The target is the copper resistance protein NlpE from Hymenobacter.

Target sequence: MSYRLLPAVVLGLGGLLWQLPASAQAPTAAPPAPLPPPTAPPADSSLQCATYAYLSFLIYDAESGPEPIVAEGVGGTLTLHPDGRFEQRLRIGLAPQTTVFERSGAYQLLSGNALRFSYLTKQNQPRTDRGTYRYDARQGALVITIEGFPAGSRSVYTLVAGAGEAAAAPPAK

Starting minibinder sequence: MTEEEERKRIRNLRYLIKYLLRNQKNLGVPLSDEQVEYLEDQADNATSIDEFKKVFNELVDLINQ

Folding the sequences together gives this model.
Amino acid sequence: MSYRLLPAVVLGLGGLLWQLPASAQAPTAAPPAPLPPPTAPPADSSLQCATYAYLSFLIYDAESGPEPIVAEGVGGTLTLHPDGRFEQRLRIGLAPQTTVFERSGAYQLLSGNALRFSYLTKQNQPRTDRGTYRYDARQGALVITIEGFPAGSRSVYTLVAGAGEAAAAPPAK
Amino acid sequence: MTEEEERKRIRNLRYLIKYLLRNQKNLGVPLSDEQVEYLEDQADNATSIDEFKKVFNELVDLINQ
């Protein structure tokens, strides 16, 4: 029996939660083979590093029938940093109760609009979420699709840059 | 637009809670198999919004321990 993927909240203790694959890369010397041409845009060249506000969270799962599951009380943010780190605070609510799923770690933007989030669970187990993204720079709109841990399900998040965070005094930078 | 909306919301809440429970286990959250099955049975048997609120509250408490 397979369980579906949930964006987990990492709220545990420990300041050494994540180790990026720096230990596995072992880049010791200039590669002898030609690198991919620099004309290929960097994985993050079109997607801006910003704080995005969650607008919606839909889950497509065959066991729930043909209609998507619609999360309620959706809010929170996803921050993508230029150094390859992310911070997620996904809010889901069933009034009056709410919860926030928090996690942080590393993200990778890959060819073909592929996307990965790597993080530690509350039990310090490494996890990687895999999916795709679409970004509309005109609207600052971001759609992320994460494939479920059991095959055949997927989660679709809709976000916008700064739209829900138009604060009266935004911090510089 | 009252009873039909409530039925739709009840169905949506049931599957949302079951999704959260099934994916918590995949992420290594400290819920036991018995806790997951118990809450899933509660969600399957719930018939009112208030019952789903109780299941959701219990799930949130377990996630936040």

All structures and binding effects described here are predicted by computation, not measured in the laboratory.

## Y19→W

Binding-wise, the Y19→W mutant is predicted to be essentially unchanged. In the starting design, Y19 on binder helix 1 rests against target I59 and hydrogen-bonds to target S155. Tryptophan keeps the I59 contact and extends its larger ring to target F57, but loses the hydrogen bond. The added nonpolar contact may roughly offset the lost polar one. The starting design remains the parent sequence.

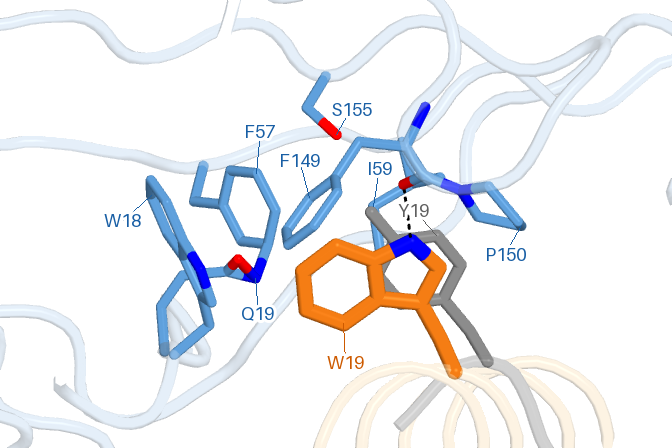
Y19→W near target F57, I59 and S155, with the old side chain in gray, the new one in orange and target residues in blue. Here and below, any dashes link polar atoms that lie close in one sampled model; some don't hold up in repeat predictions, and the text doesn't count them.

## N64→D

For the N64→D mutant, the predicted binding affinity holds steady. Binder N64, near the end of helix 3, only grazes target T99, and the similarly sized aspartate does the same. The position seems too peripheral for the added negative charge to matter, and the replacement is not kept.

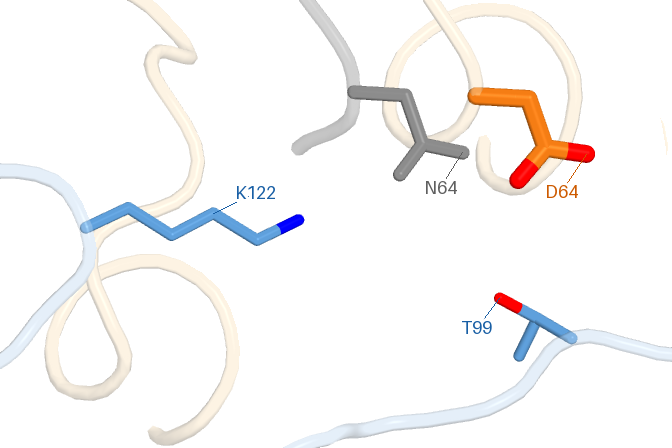
N64→D with target T99 and K122.

## Y15→R

Computational scoring of Y15→R against the target places it above the parent sequence. The tyrosine on binder helix 1 lies against target S64 and I69. Arginine retains both contacts and also reaches target G65 and E67. It hydrogen-bonds to the backbone of S64, G65 and E67 and to the S64 side chain, and it forms a salt bridge with E67.

Arginine probably suits this site because its long stem can pack while its charged tip donates hydrogen bonds to a stretch rich in oxygen atoms. Y15→R is carried forward.

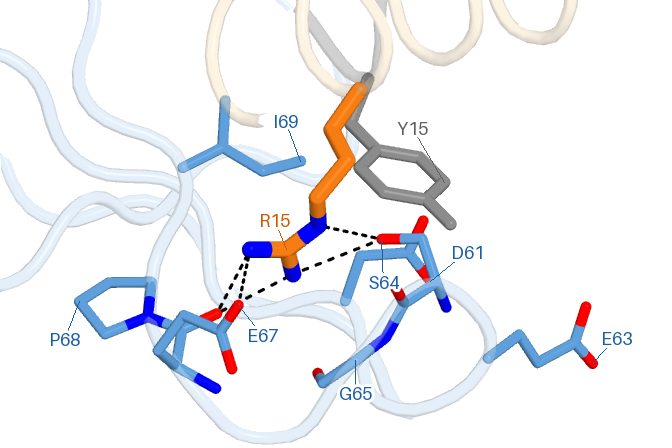
Y15→R beside target S64, G65, E67 and I69.

## R9→S

Once R9→S is introduced, the modelled interaction between binder and target weakens. R9 on binder helix 1 forms a salt bridge with target E72, whereas the short, neutral serine makes no lasting contact. The binder shifts, separating its L13 from target E72 and its L16 from target A71. A new salt bridge between binder R22 and target E63 apparently does not make up for these losses, and R9 stays.

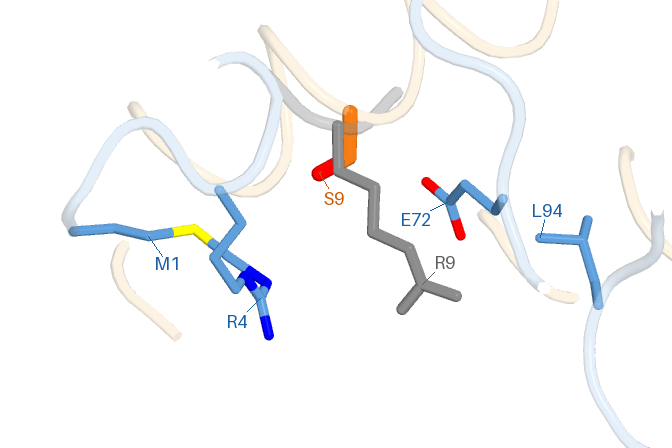
R9→S with target E72 and L94.

## Y19→E

In binding terms, the Y19→E mutant is expected to be about the same as the parent sequence. Like the tyrosine, glutamate at this helix 1 position contacts target I59. It also meets target I69 and P150 and hydrogen-bonds to target S153, while the binder repositions and its R22 settles against P150. However, the new carboxylate sits near target D61, and repulsion between them may cancel the gains. Y19 is retained.

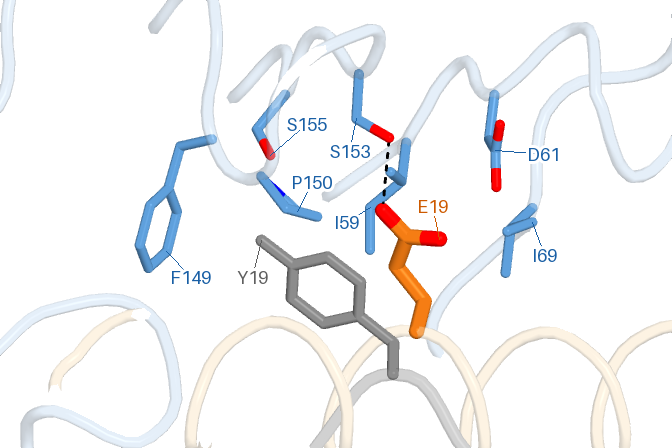
Y19→E among target I59, D61, I69, P150 and S153.

## L16→I

For the L16→I mutant, the computed affinity declines sharply. L16 on binder helix 1 sits against target I69 and A71. Isoleucine keeps both and adds target V70, so the local contacts alone do not explain the decline. The binder does move, however, and its R15 loses both its packing and its salt bridge with target E67. Isoleucine branches closer to the backbone than leucine, which may change how the helix seats on the target. The replacement is discarded.

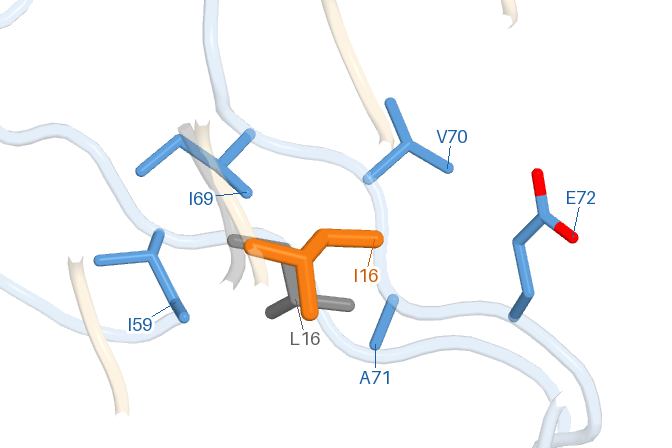
L16→I next to target I69, V70 and A71.

## N26→E

Scoring of the N26→E model places it above the parent sequence. N26 on binder helix 1 leans on target F149. With the binder in a shifted position, glutamate preserves that contact, adds one with target P150 and forms a salt bridge with target R127. Its extra length and negative charge plausibly let it lie along the nonpolar loop residues while pairing with the arginine. N26→E joins Y15→R in the parent sequence.

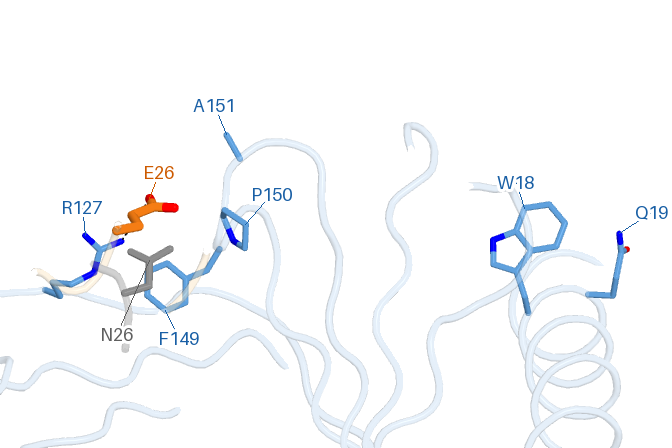
N26→E with target R127, F149 and P150.

## R9→F

With R9→F in place, the predicted interaction weakens. Phenylalanine on binder helix 1 lies against target E72 and L94 but cannot reproduce the arginine's salt bridge with E72. As the binder moves, its Y19 gains contacts with target D61 and I69, and its R22 with target E63. Meanwhile binder L13 leaves target E72, binder L16 leaves target A71, and binder R15 loses its hydrogen bond to the target G65 backbone. Nonpolar bulk appears to be a poor substitute for the charge pair, and R9 is kept.

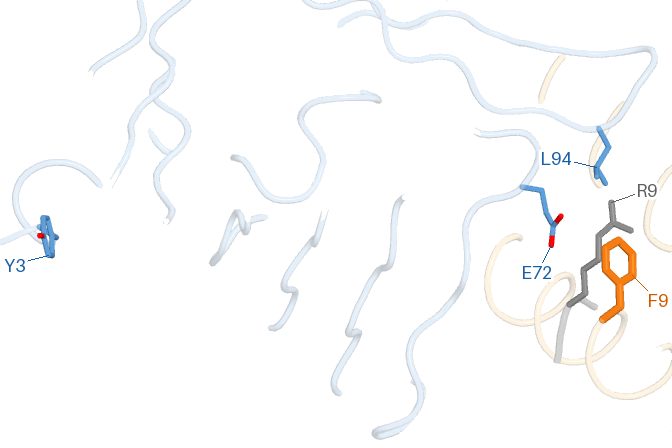
R9→F near target Y3, E72 and L94.

## R9→E

Binding-wise, the R9→E mutant is predicted to be impaired. Reversing the charge at this helix 1 position exchanges the salt bridge with target E72 for a likely repulsion. Elsewhere, binder F56 and I63 part from target Q97 and F101, respectively, and binder Y19 loses a hydrogen bond to the target F149 backbone. Binder Y19 and R22 gain the same contacts as in R9→F, evidently without compensating. The parent sequence is retained.

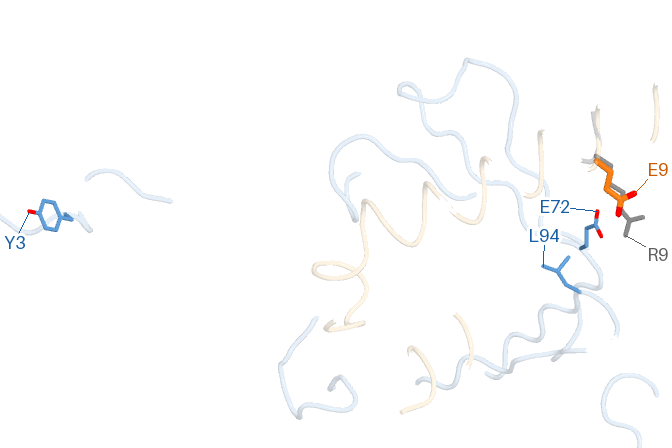
R9→E alongside target Y3, E72 and L94.

## I63→V

For the I63→V mutant, the modelled affinity declines. I63 on binder helix 3 packs against the ring of target F101. Valine has the same branching but one carbon fewer, and it makes no persistent contact with the target. The simplest reading is that this position needs the reach of isoleucine, so hydrophobic character alone is not enough. I63 stays.

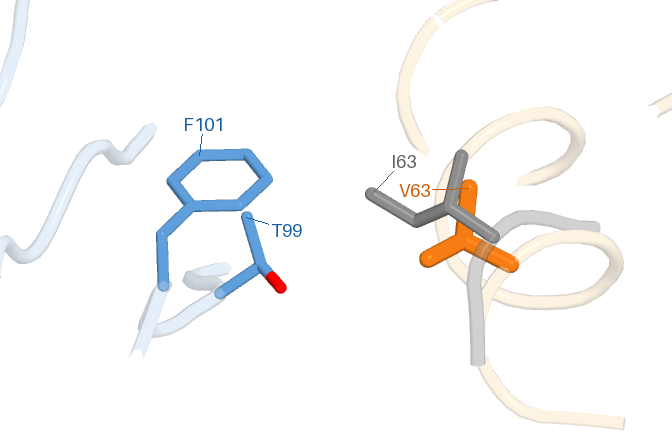
I63→V with target T99 and F101.

## L20→F

Computational scoring puts L20→F below the parent sequence. L20 on binder helix 1 also contacts target F101. Although phenylalanine could in principle pair with that ring, it finds no stable partner on the target. The binder shifts, its L16 leaves target A71, and target F149 loses both the backbone hydrogen bond from binder Y19 and the packing from binder E26. Binder Y19 instead engages target D61, I69 and S153. The rigid ring may not fit the space that leucine fills, and the replacement is dropped.

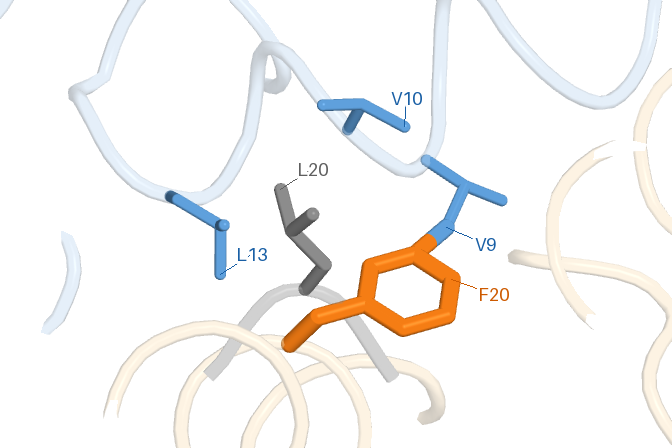
L20→F, with the previous binder superimposed on the new pose and target V9, V10 and L13 drawn.

## K53→M

Once K53→M is introduced, the computed interaction weakens greatly. Lysine and methionine at this helix 3 position both rest on target L94, so the direct contact does not account for so large a change. The differences appear on binder helix 1, where R15 loses its hydrogen bonds to the backbone of target S64 and G65, and L16 loses target A71. Binder Y19 picks up target D61 and I69, and binder R22 picks up target E63. Lysine's charge may help indirectly, but the mechanism is unclear. K53 is retained.

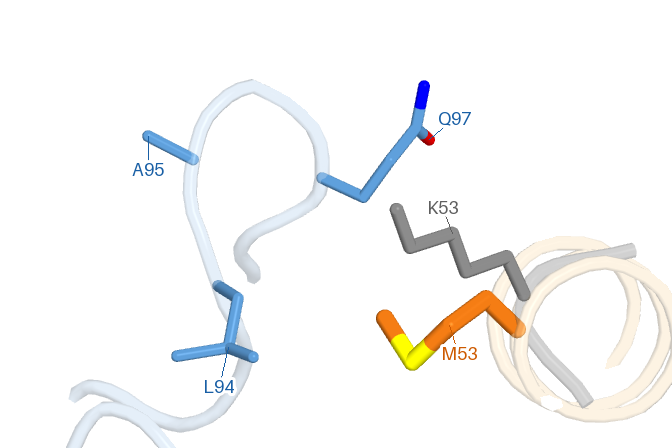
K53→M beside target L94, A95 and Q97.

## Q24→E

In predicted binding, the Q24→E mutant is roughly unchanged. Q24 on binder helix 1 lies against target F101, while glutamate only brushes it. Binder Y19 also loses its hydrogen bond to the target F149 backbone. These losses seem to cost little, perhaps because glutamate is close to glutamine in shape and leaves most of the interface undisturbed. The parent sequence keeps Q24.

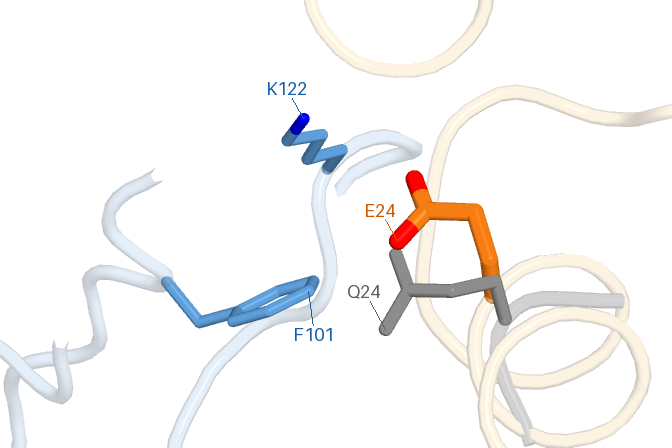
Q24→E with target F101 and K122.

## Q24→Y

For the Q24→Y mutant, the expected affinity declines. Tyrosine gives up the glutamine's contact with target F101 and forms no steady one of its own. The binder moves, and its I63 also loses F101. Binder R15 and Y19 lose their hydrogen bonds to the backbone of target G65 and F149, respectively, although Y19 gains target D61 and I69. Given that glutamate is tolerated, the result suggests that this helix 1 position accommodates a slender side chain better than a bulky ring. The replacement is not adopted.

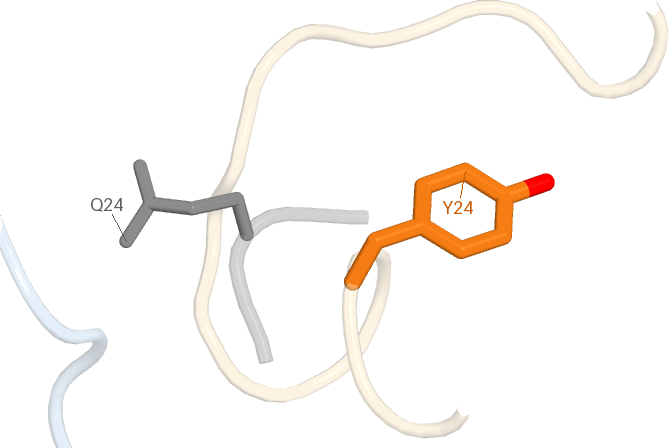
Q24→Y, with the previous binder superimposed on the new pose and no target residue near enough to be drawn.

## F56→M

Scoring of the F56→M model places it below the parent sequence. The ring of F56 on binder helix 3 spans target G93, L94 and Q97, whereas methionine reaches only L94. The binder shifts, losing its R15 salt bridge with target E67, its L16 contact with target A71 and its Y19 hydrogen bond to target F149. Binder Y19 and R22 gain contacts around target D61, E63 and I69. A broad, flat ring probably covers these strands better than a flexible chain, and F56 stays.

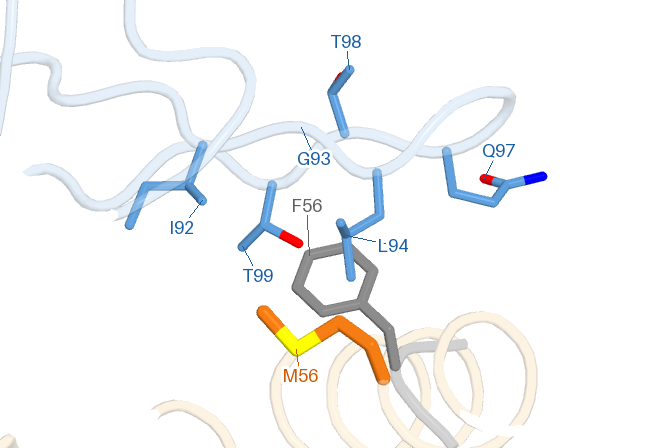
F56→M with target G93, L94 and Q97.

## R9→K

When R9→K is introduced, the predicted interaction weakens. Lysine preserves the positive charge on binder helix 1, yet it only skims target E72 and the salt bridge is lost. Together with the serine, phenylalanine and glutamate mutants, this suggests that the pairing depends on arginine's length and broad guanidinium group as well as its charge. R9 is retained.

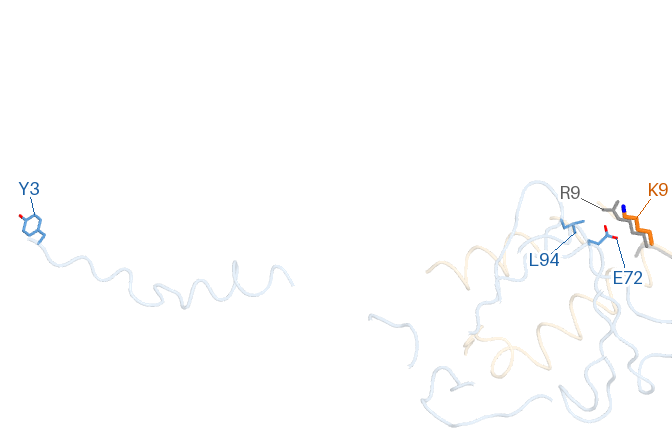
R9→K near target Y3, E72 and L94.

## Final design and target preferences

The best design is Y15→R + N26→E. Its predicted binding is far better than that of the starting design, and its interface is modelled with confidence.

Final sequence: MTEEEERKRIRNLRRLIKYLLRNQKELGVPLSDEQVEYLEDQADNATSIDEFKKVFNELVDLINQ

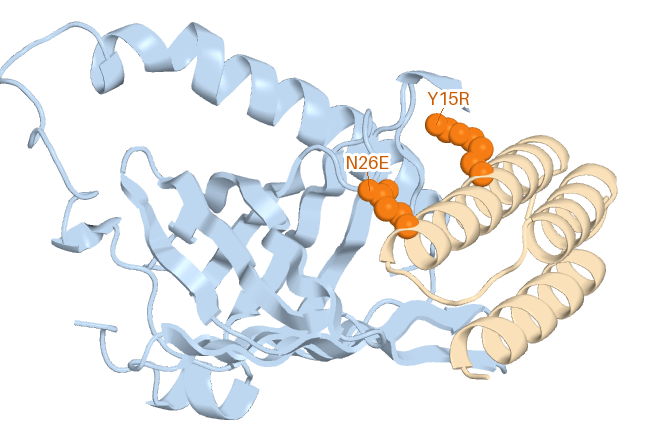
The final complex, with the target in pale blue, the binder in pale orange and the side chains of Y15→R + N26→E as orange spheres.

The predictions favor long, charged side chains on binder helix 1, matched to opposite charges on the target. Arginine at position 9 pairs with target E72, arginine at 15 engages target E67 and the neighbouring backbone, and glutamate at 26 pairs with target R127 while resting on F149 and P150.

They also favor closely fitted packing. Binder L16 meets target I69 and A71, binder L20 and I63 meet target F101, and binder F56 covers target G93, L94 and Q97. Lysine is strongly preferred to methionine at binder position 53, for reasons the contacts leave open. Binder R11, N12, L13, L27, N57 and V60 also contact the target, but their preferences are untested.

Binder position 19 tolerates tryptophan or glutamate, 24 tolerates glutamate and 64 tolerates aspartate, all without clear predicted gain. The models disfavor giving up the binder's arginine at 9, placing aromatic rings at 20 or 24, removing the ring at 56 and shortening the side chain at 63. Even conservative replacements call for care, since exchanging leucine for isoleucine at 16 carries a large predicted penalty.